# Engineering a nanobody against a surface-adhesin protein E-like domain

The surface covered by this nanobody is a largely hydrophobic stretch of β-strands, bordered by a helix and a polar, aspartate-bearing loop. It belongs to a surface-adhesin protein E-like domain-containing protein from Betaproteobacteria. All structures and outcomes here are computed from models of the interface, not measured.

Target sequence: MPTNAPNVVYAIDFDSLERQGDVVRFRDKLTYRVPDRTDSASGRLIKEKHMRRVMQCDRHMQGLLSGALYSDDGHMIEQVSFNAEQLVMSAIPAGSLAEFELNLVCSQPAKATPSANSAQP

Starting nanobody: QVQLVETGGGLVQAGGSLRLSCAASGSILEISDFGWFRQAPGKEREFVATIRWRDGSTYYADSVKGRFTISRDNGKNMVYLQMHSLKPEDTAIYYCAALNPWLIDAPNRFNYWGQGTQVTVSS

The predicted pose of the binder on its target:
């Protein structure tokens, strides 16, 4: 949730959201209003970050399936993609922005599966 | 989740050399950069050197250029800082750090830190 015109805008692509039991997969994006340098002195100027994530709603765990960093001119600075053996799930700290993200994606309706949704008003 | 453990600190005479090592474990594939930072008594923590994990490209603070070399061994998940021509001004606790750029809570900031190793340079 952005507050007070922050330099960073975070967006979840809810149309990409896929749920399978406790597991949700989705894409999200982080956009800098002004391209930002990393905390490293390497000075990379990043405009956008695009991610695909997996979260375990009940276990409060997250993992990164893929990601890409883009400069202001649209050039890809870095790209990662992980197979099942490379994927590492990490705990989501209580009170974190990642927990806020978890609560948002985990509260969304599952992909339409008639038997799951028909049991509830 | 990344754990970082520094070794190799100690007491050395001015003009001497030390090599610091940082052993990394956990979610290393997500890390874009490793770095060394230092903090002298009564001062703010300052940047020393970084290395991009994937391609090995490096960057240094002006105060250490030509004297310090950061390197890595991807196969062993190790990061090193070779220090030469040490000065009393280099006395500090040296920290290994890692940057996971994909976390939303602290974007583009080093988010994993070791406990530090003391380097003391006597005159």
């Amino acid at each position: 949730m952005p507050t007070n015109a922050p330099n960073v805008v975070y967006a979840i692509d809810f149309d990409s959201l896929e749920r399978q039991g406790d597991v949700v997969r989705f894409r999200d994006k982080l956009t800098y209003r002004v391209p930002d340098r990393t905390d490293s002195a390497s000075g990379r100027l990043i405009k956008e970050k695009h991610m695909r994530r997996v979260m375990q709603c009940d276990r409060h765990m997250q993992g990164l399936l893929s990601g890409a960093l883009y400069s202001d001119d649209g050039h890809m600075i870095e790209q990662v993609s992980f197979n099942a053996e490379q994927l590492v799930m990490s705990a989501i700290p209580a009170g974190s922005l990642a927990e806020f993200e978890l609560n948002l994606v985990c509260s969304q309706p599952a992909k339409a599966t008639p038997s799951a949704n028909s049991a509830q008003p | 989740q990344v754990q970082l453990v520094e070794t190799g600190g100690g007491l050395v005479q001015a003009g001497g050399s030390l090599r610091l090592s940082c052993a990394a474990s956990g979610s290393i594939l997500e890390i874009s950069d490793f770095g060394w930072f230092r903090q002298a008594p009564g001062k703010e923590r300052e940047f020393v050197a970084t290395i991009r994990w994937r391609d090995g490209s490096t960057y240094y603070a002006d105060s250490v250029k030509g004297r310090f070399t950061i390197s890595r061994d991807n196969g062993k998940n190790m990061v090193y800082l070779q220090m030469h021509s040490l000065k009393p001004e280099d006395t500090a606790i040296y920290y290994c750090a890692a940057l996971n750029p994909w976390l939303i809570d602290a974007p583009n900031r080093f988010n994993y830190w070791g406990q530090g190793t003391q380097v003391t340079v006597s005159s």

Residues are numbered sequentially along each chain, without an antibody numbering scheme. Replacements are always in the binder, whose antigen-binding loops are CDR1, CDR2 and CDR3. Each variant is built from and compared with the reference, the best design so far.

## Asn108→Asp + Arg109→Lys

These two CDR3 replacements leave predicted binding about the same. Binder Asn108 hydrogen-bonds to target Tyr32, Asp36 and Lys49, and its backbone pairs with that of target Asp39. Aspartate keeps the Tyr32 bond and forms a salt bridge with Lys49, which may offset the bonds it gives up. Lysine at 109 loses arginine's salt bridge to target Asp36 and finds no steady partner. The starting design remains the reference.

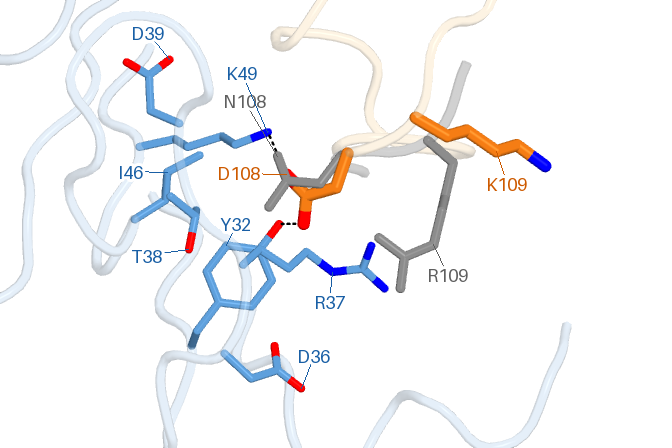
Asn108→Asp + Arg109→Lys, with old side chains in gray, new ones in orange, and target residues including Tyr32, Asp36 and Lys49 in blue. These views use one predicted model apiece and draw its polar contacts as dashes; the text follows the consensus of the predictions, so the two can differ.

## Ser27→Trp + Trp102→Tyr

The predicted effect of this pair is neutral, and it is not retained. In CDR3, Trp102 lies against target Met51, Leu64, Gly67, Ala68, Leu69 and Val80. Tyrosine covers the same hydrophobic patch and adds a hydrogen bond to target Glu78, suggesting that another aromatic ring can serve here. In CDR1, Trp27 extends the contact with target Val88 to Gln86 and Leu87, without net benefit.

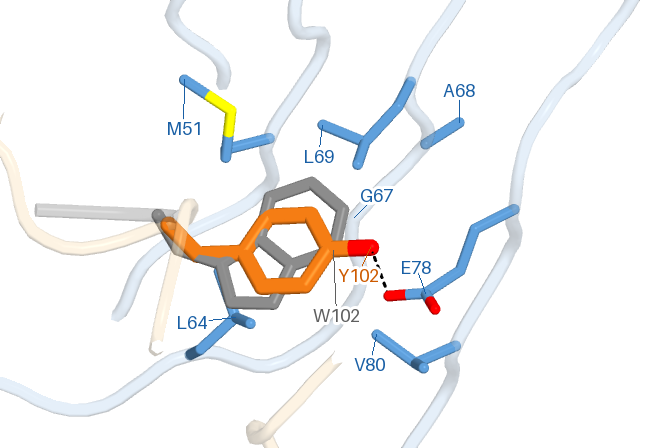
Trp102→Tyr among target Met51, Leu64, Leu69, Glu78 and Val80.

## Pro101→Trp + Trp102→Phe + Asn108→Ile + Arg109→Lys

With these four CDR3 replacements, the variant underperforms severely in silico. Phe102 preserves the hydrophobic contacts, and Trp101 gains target Asp39 and Ile46. However, Ile108 and Lys109 only graze target Arg37, and their predecessors' polar bonds are gone. Isoleucine's side chain cannot hydrogen-bond, making it a plausible cause, although its effect is not isolated.

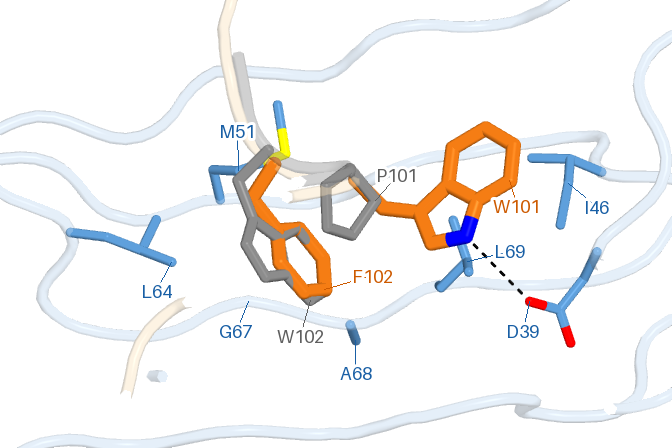
Pro101→Trp + Trp102→Phe beside target Asp39, Ile46, Met51 and Leu69.

## Leu29→Thr + Arg52→Trp + Tyr59→Met + Asn108→Leu

This combination is expected to be a much weaker binder. Leu108 rests against target Tyr32 and Ile46 but makes none of asparagine's hydrogen bonds. In CDR1, Thr29 loses target Gln86. In CDR2, Trp52 packs against target Arg44 and Glu78, while Met59 loses target Ala41 and Ser42. Several losses could contribute, but nonpolar contact again seems a poor substitute for polar bonds at 108.

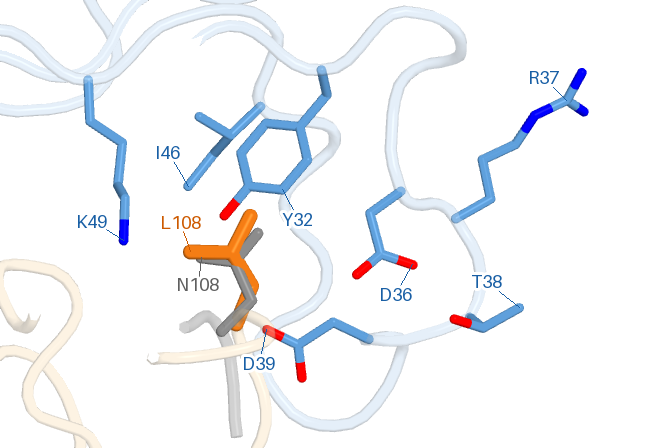
Asn108→Leu near target Tyr32, Asp36, Ile46 and Lys49.

## Ser27→Met + Tyr59→Asn

Together these replacements have a strongly negative predicted effect. Met27 loses target Val88, and Asn59 merely brushes target Ser40, where the larger tyrosine lay against Ala41 and Ser42. Other CDR1 contacts shift too: binder Leu29 leaves target Phe82 and Gln86, while binder Ile28 and Ile31 gain contacts. Either the missing ring or this rearrangement could be responsible.

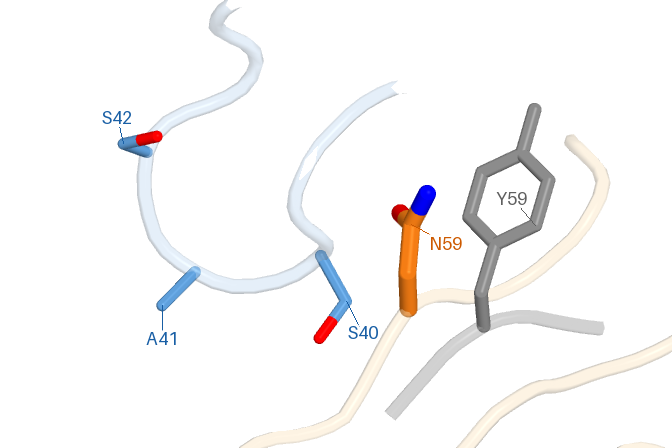
Tyr59→Asn beside target Ser40, Ala41 and Ser42.

## Leu29→Val + Arg54→His + Arg109→Tyr + Phe110→Leu

Altered in all three loops, this variant falls far below the reference in silico. The salt bridges from binder Arg54 to target Glu78 and from binder Arg109 to target Asp36 disappear. Leu110 loses phenylalanine's packing and backbone hydrogen bond at target Asp39, while Val29 still meets target Phe82. Since an earlier variant tolerates losing the Arg109 bridge, positions 54 and 110 are the likelier causes.

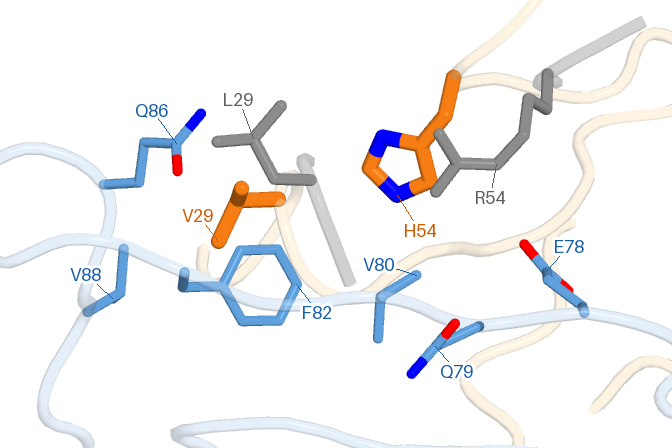
Leu29→Val + Arg54→His with target Glu78, Val80, Phe82 and Val88.

## Ile28→Val + Leu29→Gly

This CDR1 pair outperforms the reference in silico. Position 28 has no steady target contact before or after. Gly29 only skims target Val80 and Phe82, whereas leucine packed against Phe82 and Gln86. The contacts do not explain the gain, though glycine's flexibility might let the loop settle more easily. Both replacements enter the new reference.

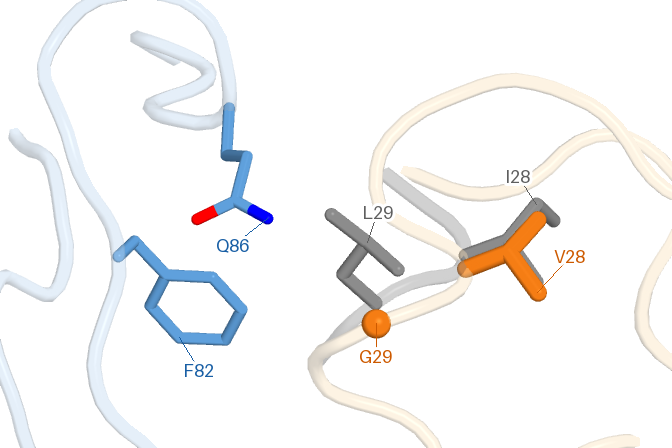
Ile28→Val + Leu29→Gly near target Phe82 and Gln86.

## Arg52→Gly + Asp55→Ser + Trp102→Phe + Pro107→Asp

A stronger binder is expected from these four replacements, and all are carried forward. Binder Arg52 hydrogen-bonds to target Ser42 but also sits against target Arg44, so glycine may relieve repulsion between positive charges at the price of that bond. Phe102 retains tryptophan's hydrophobic contacts and the backbone bond to target Arg53. Position 55 has no steady contact, position 107 remains marginal, and binder Asp105 loses target Leu97. No single replacement can be credited.

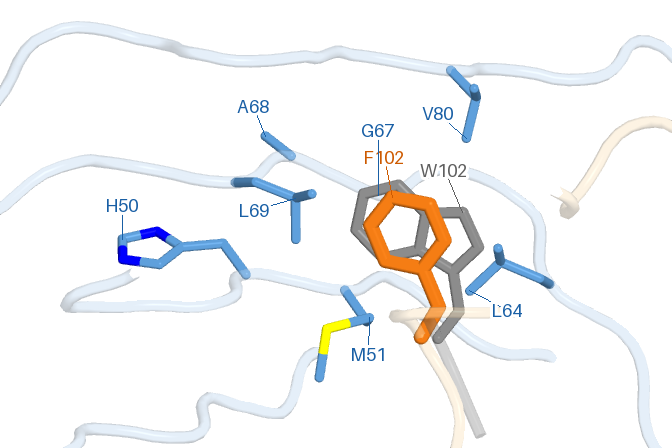
Trp102→Phe among target Met51, Leu64, Leu69 and Val80.

## Gly26→Ile + Pro101→Phe

The predicted effect of this pair is large and negative. Ile26, in CDR1, loses a faint contact with target Val88. Phe101 keeps proline's contacts with target Lys49 and Leu69 and adds Thr38, Arg44 and Ile46. Meanwhile, binder Asp33 leaves target Ser40 and lies near the similarly charged target Glu78. The bulky ring may disturb the surrounding fit despite touching more of the target.

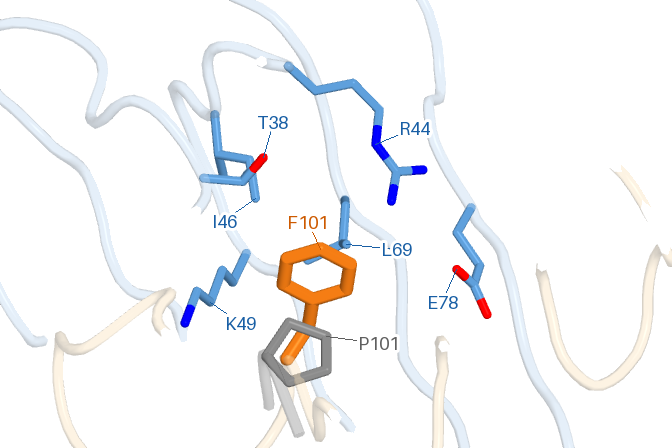
Pro101→Phe with target Thr38, Arg44, Ile46, Lys49 and Leu69.

## Gly26→Ala + Thr50→Phe

This variant underperforms greatly in silico and cannot be placed reliably on the target. In the reference, Thr50 of CDR2 touches target Ala41, and Gly26 just reaches target Val88. Phenylalanine may be too large for the space beside the target loop, but the new contacts are unknown.

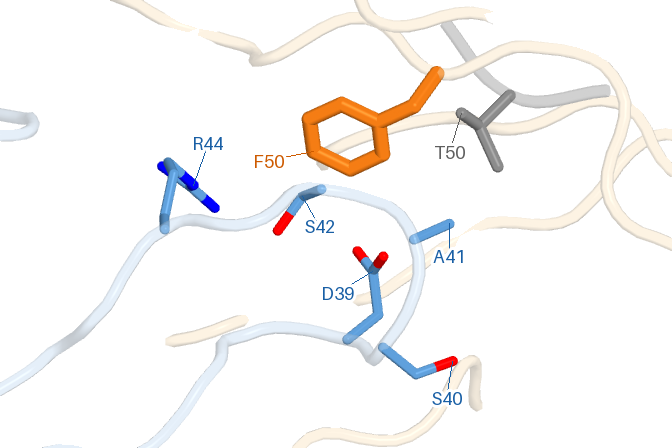
Thr50→Phe with target Asp39, Ser40, Ala41 and Arg44.

## Leu99→Asn + Phe102→Pro

Much weaker binding is predicted for these CDR3 replacements, with no dependable model of the complex. Binder Leu99 only grazes the target loop in the reference, whereas Phe102 covers the hydrophobic patch. Proline lacks both an aromatic ring and a backbone NH, so it could compromise the packing and the backbone bond to target Arg53.

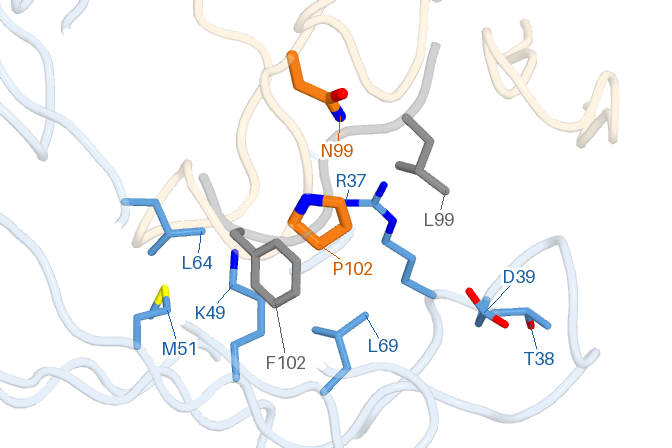
Leu99→Asn + Phe102→Pro with target Thr38, Asp39, Met51 and Leu69.

## Tyr59→Leu + Phe102→Leu

Exchanging both aromatic residues for leucine has a sharply negative predicted effect, and the binding geometry becomes uncertain. Leucine may be unable to span the patch that the flat ring of Phe102 covers. However, Tyr59, which touches target Ala41, is also replaced in two earlier poor variants, so either position could matter.

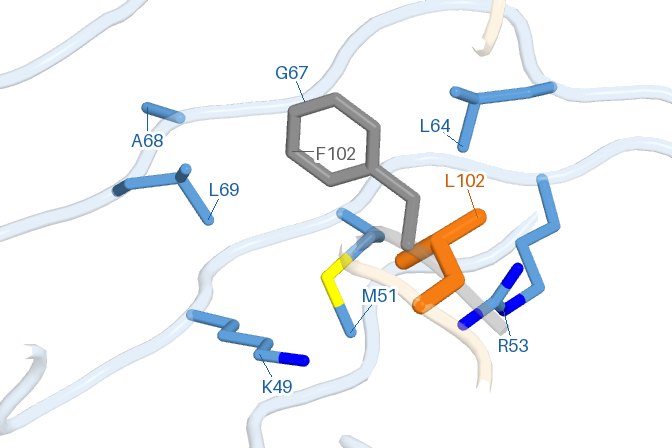
Phe102→Leu, laid onto the reference pose, with target Met51, Arg53, Leu64 and Leu69.

## Gly29→Leu + Asp33→Thr + Phe102→Trp + Asn108→Gly

In silico, this set underperforms by a wide margin. Leu29 and Trp102 make the contacts they had in the starting design. Thr33 loses aspartate's salt bridge to target Arg44, Gly108 loses asparagine's hydrogen bonds, and binder Phe110 detaches from target Asp39. A loosened hold on the polar loop is the likeliest explanation, though the two reversions may contribute.

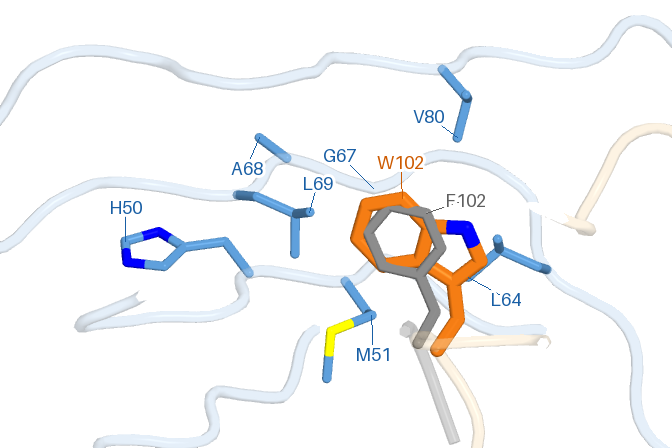
Phe102→Trp among target Met51, Leu64, Leu69 and Val80.

## Ser27→Ala + Leu99→Phe

Predicted binding is essentially unchanged by this pair, so the reference stands. Ala27 meets target Val88 as serine does. Phe99 turns a glancing contact with target Thr38 into closer packing, but binder Asn108 loses its own contact there, perhaps cancelling the gain.

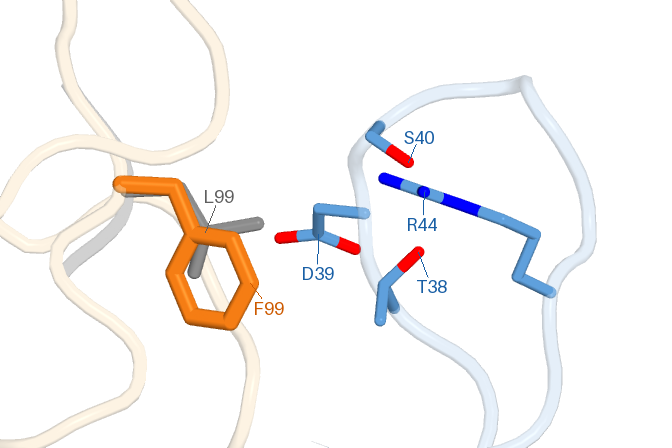
Leu99→Phe beside target Thr38, Asp39, Ser40 and Arg44.

## Thr50→Val + Ala106→Gly

The predicted effect of these replacements is positive, and the variant becomes the reference. Valine, similar in size to threonine but nonpolar, contacts target Ser40 as well as Ala41. In CDR3, Gly106 gives up alanine's contact with target Leu30 but keeps the backbone bond to target Tyr32. Closer packing at 50, a freer backbone at 106, or both could account for the gain.

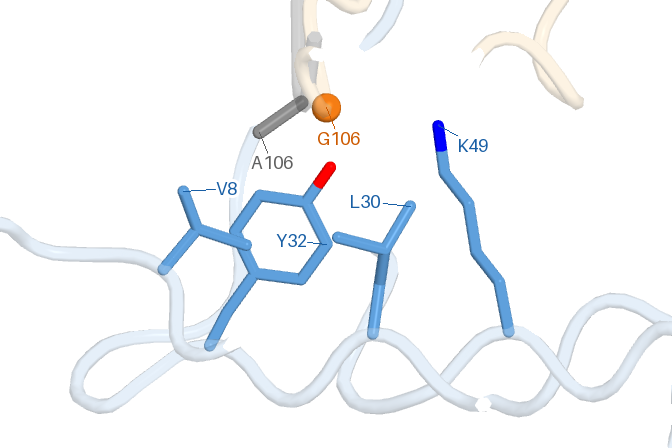
Ala106→Gly near target Val8, Leu30, Tyr32 and Lys49.

## The resulting design

The best design overall carries Ile28→Val + Leu29→Gly + Thr50→Val + Arg52→Gly + Asp55→Ser + Trp102→Phe + Ala106→Gly + Pro107→Asp. It is expected to be a far stronger binder than the starting nanobody, and its interface is modelled with confidence.

Final sequence: QVQLVETGGGLVQAGGSLRLSCAASGSVGEISDFGWFRQAPGKEREFVAVIGWRSGSTYYADSVKGRFTISRDNGKNMVYLQMHSLKPEDTAIYYCAALNPFLIDGDNRFNYWGQGTQVTVSS

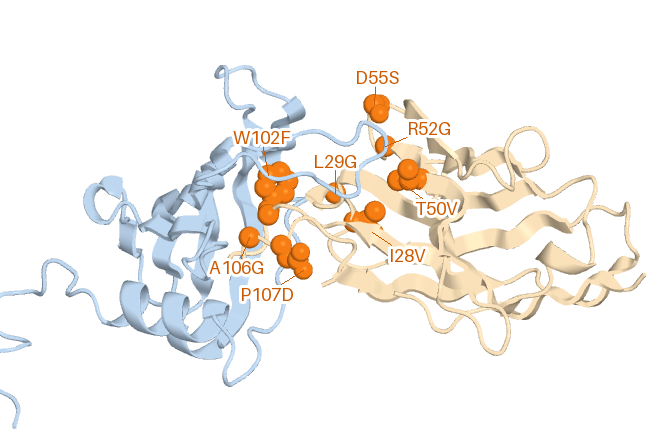
The final complex, with the target in pale blue, the binder in pale orange, and side chains that differ from the start as orange spheres.

## What this target wants from a binder

The predictions favor an interface centered on CDR3. An aromatic ring at binder position 102 covers the hydrophobic strands: phenylalanine, tryptophan and tyrosine all fit, whereas variants containing leucine or proline fare badly. Position 108 favors a polar partner for target Tyr32 and Lys49, either asparagine or aspartate. Every variant with isoleucine, leucine or glycine there underperforms.

Around these, the best design keeps Pro101 against target Leu69, Ile104 against the target helix, Phe110 on target Asp39, and Arg54 paired with target Glu78. It also retains Asp33 and Tyr59, whose replacements occur only in poor variants.

Elsewhere, the predictions favor combinations with small side chains: glycine at 29, 52 and 106, and valine at 50. They argue against bulky rings at 50 or 101, and possibly against positive charge beside target Arg44. Because every variant combines replacements, these preferences remain inferences about the individual positions.